User: The target is a tail protein from a viral metagenome, possibly just one domain of it.

Target sequence: MSLYFNWTTSNIVAATSTTVGVEADLGENCDFVQVILPALNSCTISVQVSDQSSGTFQALGSSITTATTTGAYSTMFKLGGYRYIKIICSAAQSNATIKVRGMKI

Starting minibinder: SIQKAVANAQENELKSADEAIKLLEKLVKEKSGEDRKISKRVLKAMKKAKSKGDYREARNIIRDILLKESDKISNFVMAAIALIYGLADKLQ

Predicted structure:
Amino acid sequence: MSLYFNWTTSNIVAATSTTVGVEADLGENCDFVQVILPALNSCTISVQVSDQSSGTFQALGSSITTATTTGAYSTMFKLGGYRYIKIICSAAQSNATIKVRGMKI
Amino acid sequence: SIQKAVANAQENELKSADEAIKLLEKLVKEKSGEDRKISKRVLKAMKKAKSKGDYREARNIIRDILLKESDKISNFVMAAIALIYGLADKLQ
């Protein structure tokens, strides 16, 4: 079995301040999520997690990274065994596609 | 840039130990602190594995780093190290 699950998206819809991505299903409880960011308005990126689809999402504590306007770069978050995620941008964004993929090791 | 190289490797997967070693050499060159120290440990393991033609030890070293030491490194370096793990796991 591959260490990586299929690529999917946590697409963001334009918002005025904090922008929350659509729920992404990683397909399994994953140890990590790999993320490819498009060009974004400069912001911080964090992840919320849940063990239930459409459930209550919780922040991952201090797990954050910085996005830039240059686009097309990668990051990764340690999840600790969650299947459902949302990507959070700390600032207003246009509609964008954020690619995500779970990893179980 | 190293950022674009890692993003490309995420989408297209690393193809060979040589490609992985080149990426790790760039990380060691460009990073400092724990990011650099951990990149050096992975580089050493992958060079040894290539020389031996056996990736089991390297795969185990990298897995332990991701599980036990990922809080010591940046999210970017963690993403890069995870790609090296995926290659080592395929090659074992």

Model: Every structure and outcome here is a computed prediction, with no lab measurement behind it.

User: What does L66M do in the first round?

Model: Predicted binding is essentially unchanged. In the binder's fourth helix, Leu66 rests on the target's Ile105. The longer methionine also reaches Phe32 and Met103, but the added contact brings no clear benefit, so leucine stays.

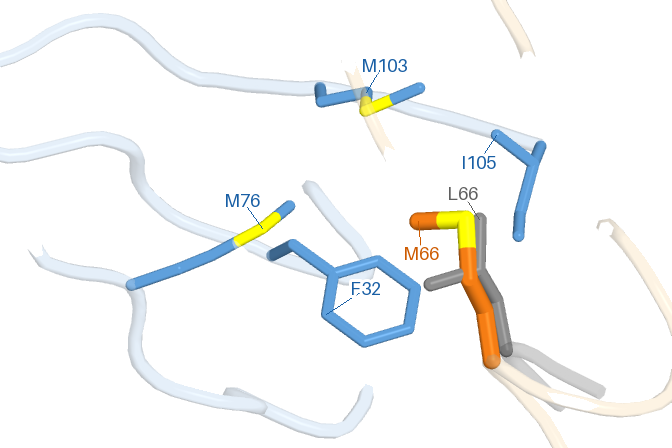
L66M beside target Phe32, Met76, Met103 and Ile105, with the old side chain gray, the new one orange and target residues blue. These views use one predicted model apiece and draw its polar contacts as dashes; a bond that most other predictions lack is treated as absent in the text.

User: What about L66Y, N75F and M78L together?

Model: The modelled interaction gets far weaker. In the binder's fifth helix, Asn75 normally hydrogen-bonds to the backbone of target Met76, while Met78 lies against target Phe32, Met76 and Phe77. The variant has no reliable placement, and no single edit can be blamed.

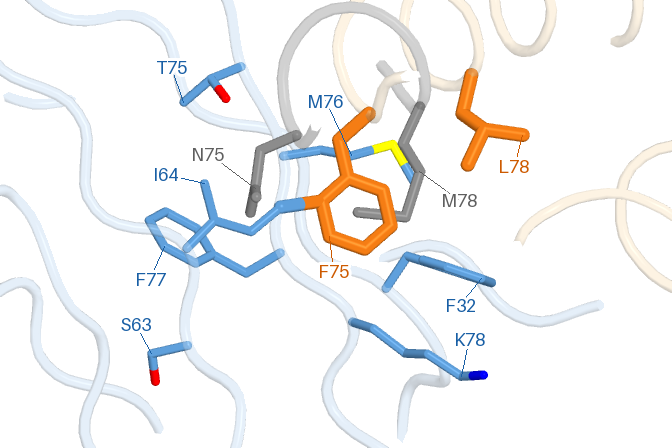
N75F and M78L near target Phe32, Ile64, Met76 and Phe77.

User: And N75W alone?

Model: It is predicted to diminish binding sharply, leaving the binder's position uncertain. Asn75 sits against target Thr65, and a bulky indole probably cannot fit there while reproducing the amide's bond to the target backbone.

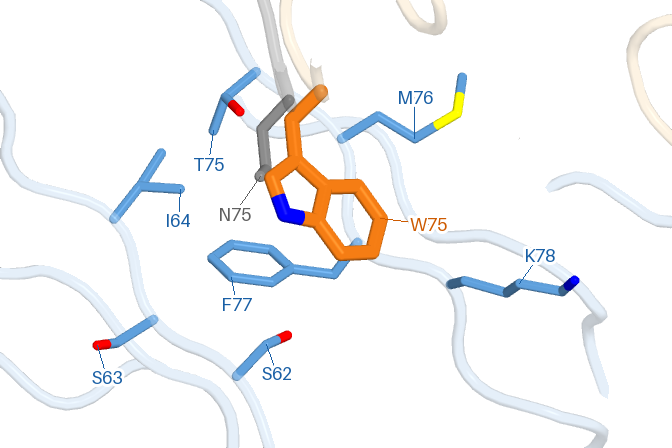
N75W near target Ile64, Thr75 and Met76.

User: How do Q3E, L66K and L83I fare?

Model: The combination is far inferior by the score, with no trustworthy pose. Binder Gln3 originally leans on target Tyr73, and Leu83 only grazes Tyr4 and Gln34. Lysine's charge may be unwelcome beside target Ile105, but the edits cannot be separated.

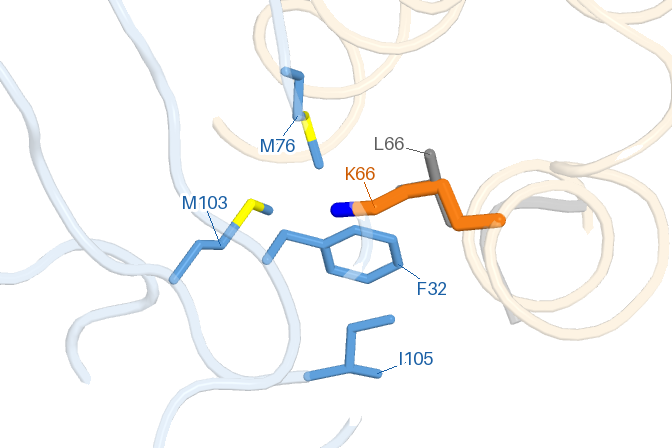
L66K beside target Phe32, Met76, Met103 and Ile105.

User: What happens with N75Y?

Model: Predicted binding is weaker. Tyrosine keeps contact with target Thr65 and adds Ile64, but loses the hydrogen bond to the Met76 backbone. That bond may matter more than the extra packing, or even the salt bridge that appears between binder Glu13 and target Arg101.

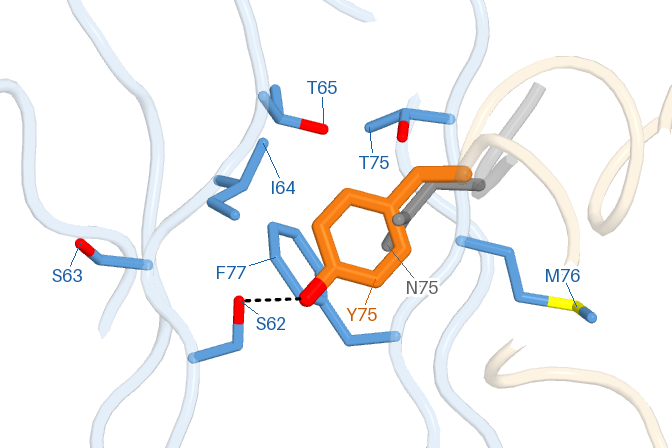
N75Y near target Ile64, Thr65 and Met76.

User: What does A82I do?

Model: The modelled interaction gets weaker. Ala82, in the binder's fifth helix, nestles against target Met76 and Met103 and makes a backbone hydrogen bond with Tyr4. Isoleucine adds Phe32 but loses that bond, perhaps because its branched bulk holds the helix away. A new hydrogen bond from binder Ser70 to target Lys78 does not compensate.

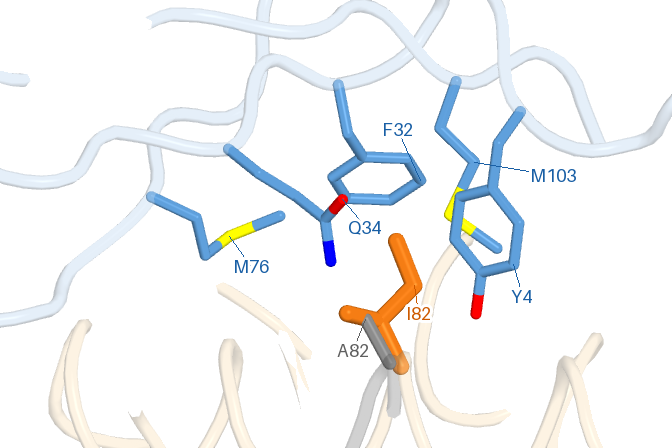
A82I among target Tyr4, Phe32, Met76 and Met103.

User: How about Q10N, E11R and L66H?

Model: Together they are predicted to diminish binding greatly, and no dependable pose emerges. Binder Gln10 normally touches target Trp7, Ile36 and Ser74, and Glu11 pairs with Lys99. Shortening the former, reversing the latter's charge or putting polar histidine beside target Ile105 could each contribute.

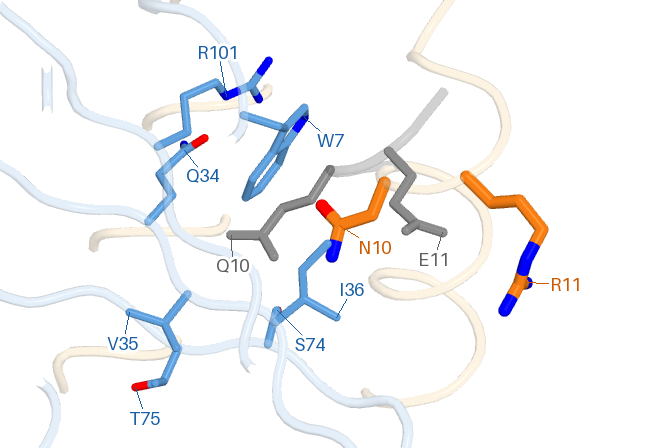
Q10N and E11R near target Trp7, Ile36, Ser74 and Arg101, with the variant overlaid on the earlier design's pose.

User: And L67A, M78H and A79L?

Model: This variant is inferior by the score. Binder Ala67 only brushes target Ile105 and lacks Leu67's backbone hydrogen bond with Lys78, while His78 loses target Phe77. Binder Leu79 extends alanine's contacts with Thr75 and Met76 to Gln34 and Ser74. The losses may outweigh that gain, or leucine may itself crowd the site.

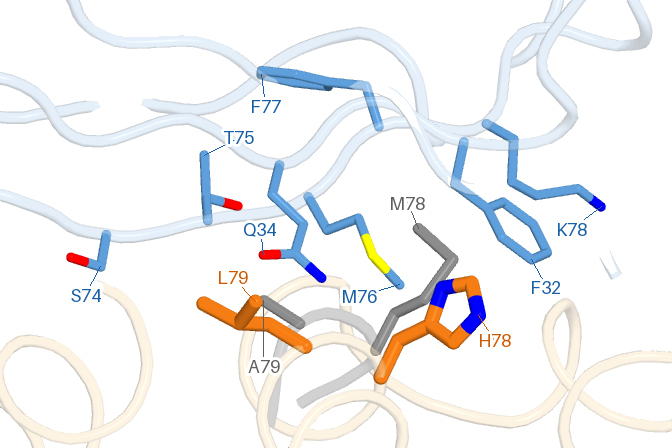
A79L and M78H near target Phe32, Gln34, Thr75, Met76 and Phe77.

User: What comes of N75S?

Model: Predicted binding weakens. Serine hydrogen-bonds to target Thr65 but no longer to the Met76 backbone. Since the aromatic replacements also fall short, asparagine seems to offer a suitable combination of reach and polarity.

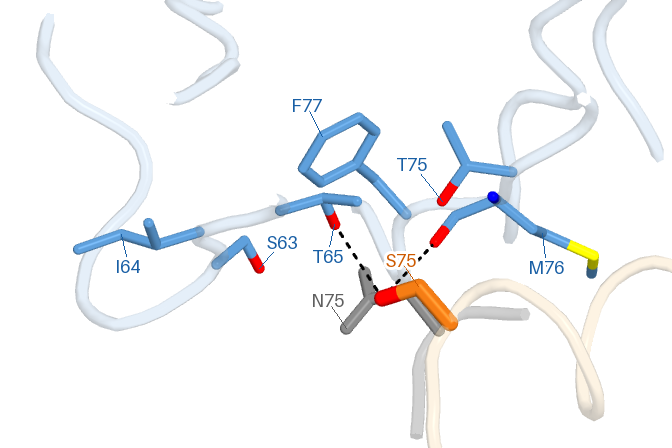
N75S near target Thr65 and Met76.

User: What about S70D, D71N and M78F?

Model: The modelled interaction gets weaker. Binder Asp70 loses serine's faint contact with target Phe32 and Lys78, and position 71 has no lasting target contact either way. Binder Phe78 keeps target Phe32 and Met76 but trades Phe77 for Lys78. These shifts do not single out a cause.

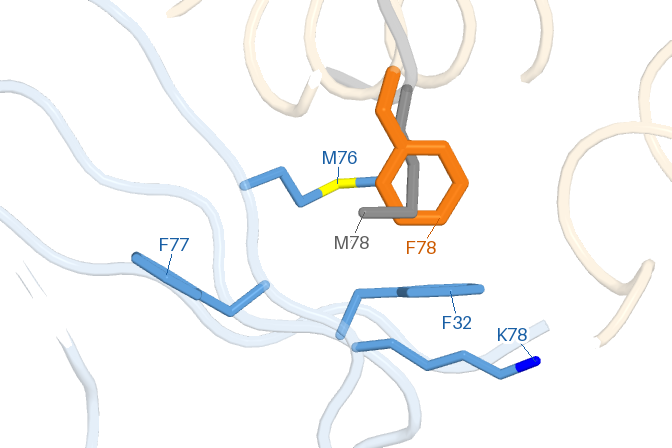
M78F beside target Phe32, Met76, Phe77 and Lys78.

User: How does L66F do?

Model: It is predicted to diminish binding. The ring keeps target Ile105 and adds Phe32, Met76 and Met103, while binder Met78 loses Phe77. Because flexible methionine is tolerated here, the rigid ring may be crowding its neighbors. The starting design remains the running best.

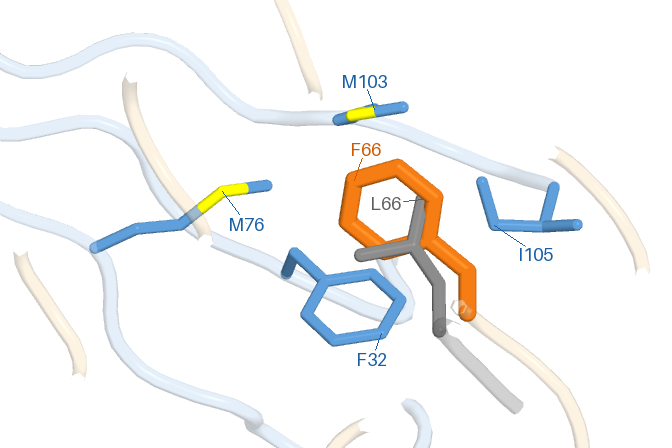
L66F beside target Phe32, Met76, Met103 and Ile105.

User: What does A7V do?

Model: Predicted binding is stronger. In the binder's first helix, Ala7 touches only target Ala72. Valine also reaches Tyr73 and Ser74, probably filling spare room along that strand. Although binder Met78 loses Phe77, this becomes the running best.

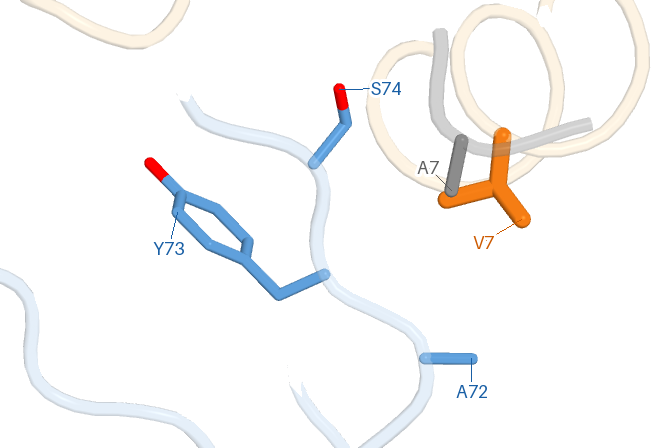
A7V beside target Ala72, Tyr73 and Ser74.

User: And Q10M on top of that?

Model: The modelled interaction gets stronger. In the running best, Gln10 touches target Trp7 and Ile36 and hydrogen-bonds to Ser74. Methionine trades that bond for packing on Ser74, adds Gln34 and makes a backbone hydrogen bond with Arg101. Its flexible, nonpolar chain plausibly suits Trp7 and Ile36 better than an amide does. Binder Met78 regains Phe77, and the edit carries forward.

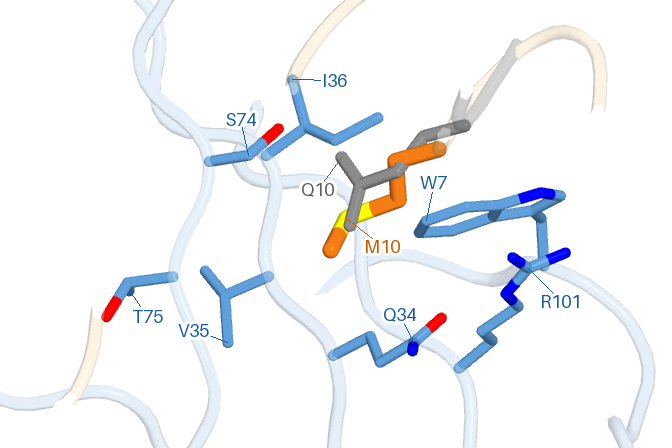
Q10M among target Trp7, Gln34, Ile36, Ser74 and Arg101.

User: What happens with M78K?

Model: The score is about level. Lysine keeps target Met76, perhaps through its hydrocarbon stem, but loses Phe32 and Phe77. Binder Asn75 and Ala82 also lose their hydrogen bonds to target Met76 and Tyr4. The contacts do not explain why this costs so little, and methionine stays.

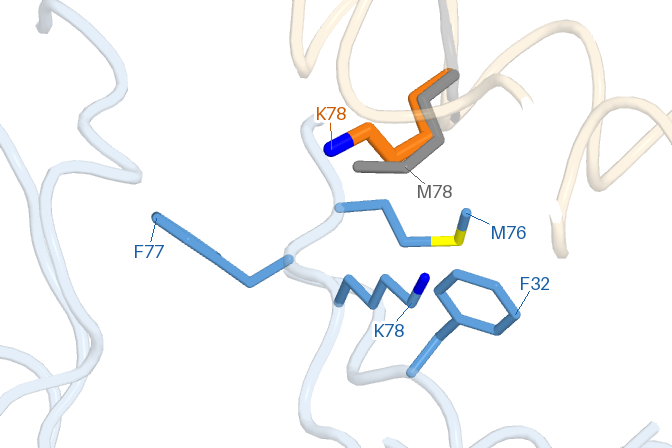
M78K beside target Phe32, Met76, Phe77 and Lys78.

User: What does A82I do in this background?

Model: Predicted binding is much weaker. Isoleucine touches target Phe32 and Met103 but loses Met76 and the Tyr4 hydrogen bond, while binder Met78 comes off Phe32 and Phe77. This again suggests too little room for a branched side chain.

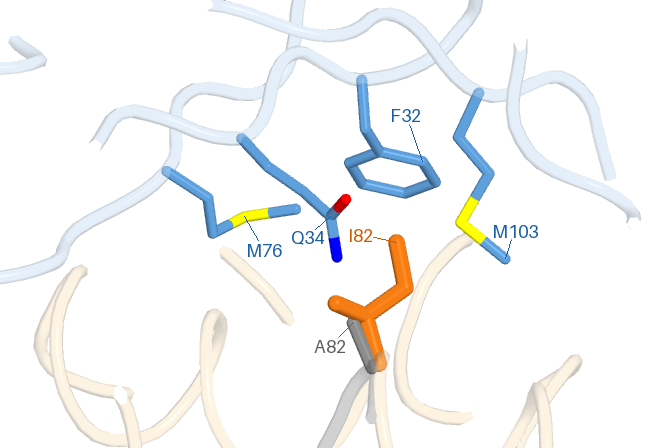
A82I among target Phe32, Gln34, Met76 and Met103.

User: How about E11Q, E13D and A82G?

Model: The set is predicted to boost binding and becomes the running best. Binder Gln11 gives up the salt bridge to target Lys99 and barely meets Ile36. Asp13, in a binder loop, pairs with target Arg101, where Glu13 had no steady contact. Gly82 only skims the target, possibly letting the helix settle closer. Binder Leu67 gains Phe32 and Asn75 gains Thr65, while Met10 loses its Arg101 bond and Met78 loses Phe77. No edit can take the credit alone.

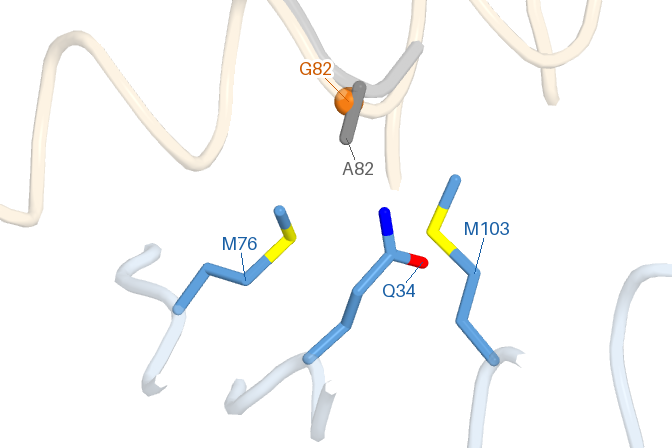
A82G near target Gln34, Met76 and Met103.

User: Which design is best overall, and what does this target want?

Model: The best carries A7V, Q10M, E11Q, E13D and A82G. It is far superior to the start by the score, with a confidently predicted interface.

Its sequence: SIQKAVVNAMQNDLKSADEAIKLLEKLVKEKSGEDRKISKRVLKAMKKAKSKGDYREARNIIRDILLKESDKISNFVMAAIGLIYGLADKLQ

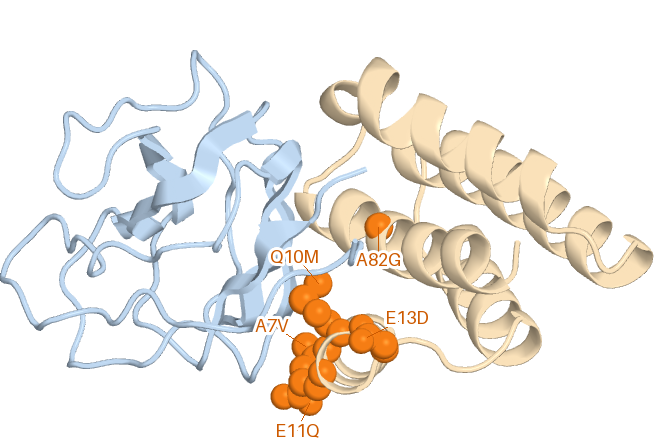
The final complex, with the target pale blue, the binder pale orange and side chains that differ from the start as orange spheres.

On the binder's first helix, the predictions favor moderate nonpolar side chains: Val7 against target Ala72, Tyr73 and Ser74, and Met10 against Trp7 and Ile36. Asp13 adds a negative charge beside target Arg101, though its individual value is untested.

On the fourth helix, they favor leucine or methionine at 66, with Leu67 alongside, covering target Phe32 and Ile105. On the fifth, they favor Asn75 bonding to the target's Met76 backbone, and a very small residue at 82. Binder Met78 and Ala79 flank target Met76, although 78 tolerates lysine, and the unedited Tyr85 covers target Leu3, Met103 and Ile105.

The predictions argue against aromatics or serine at binder position 75, phenylalanine at 66 and isoleucine at 82. Touching more of the target does not by itself improve modelled binding, and added bulk appears to help only where there is room for it.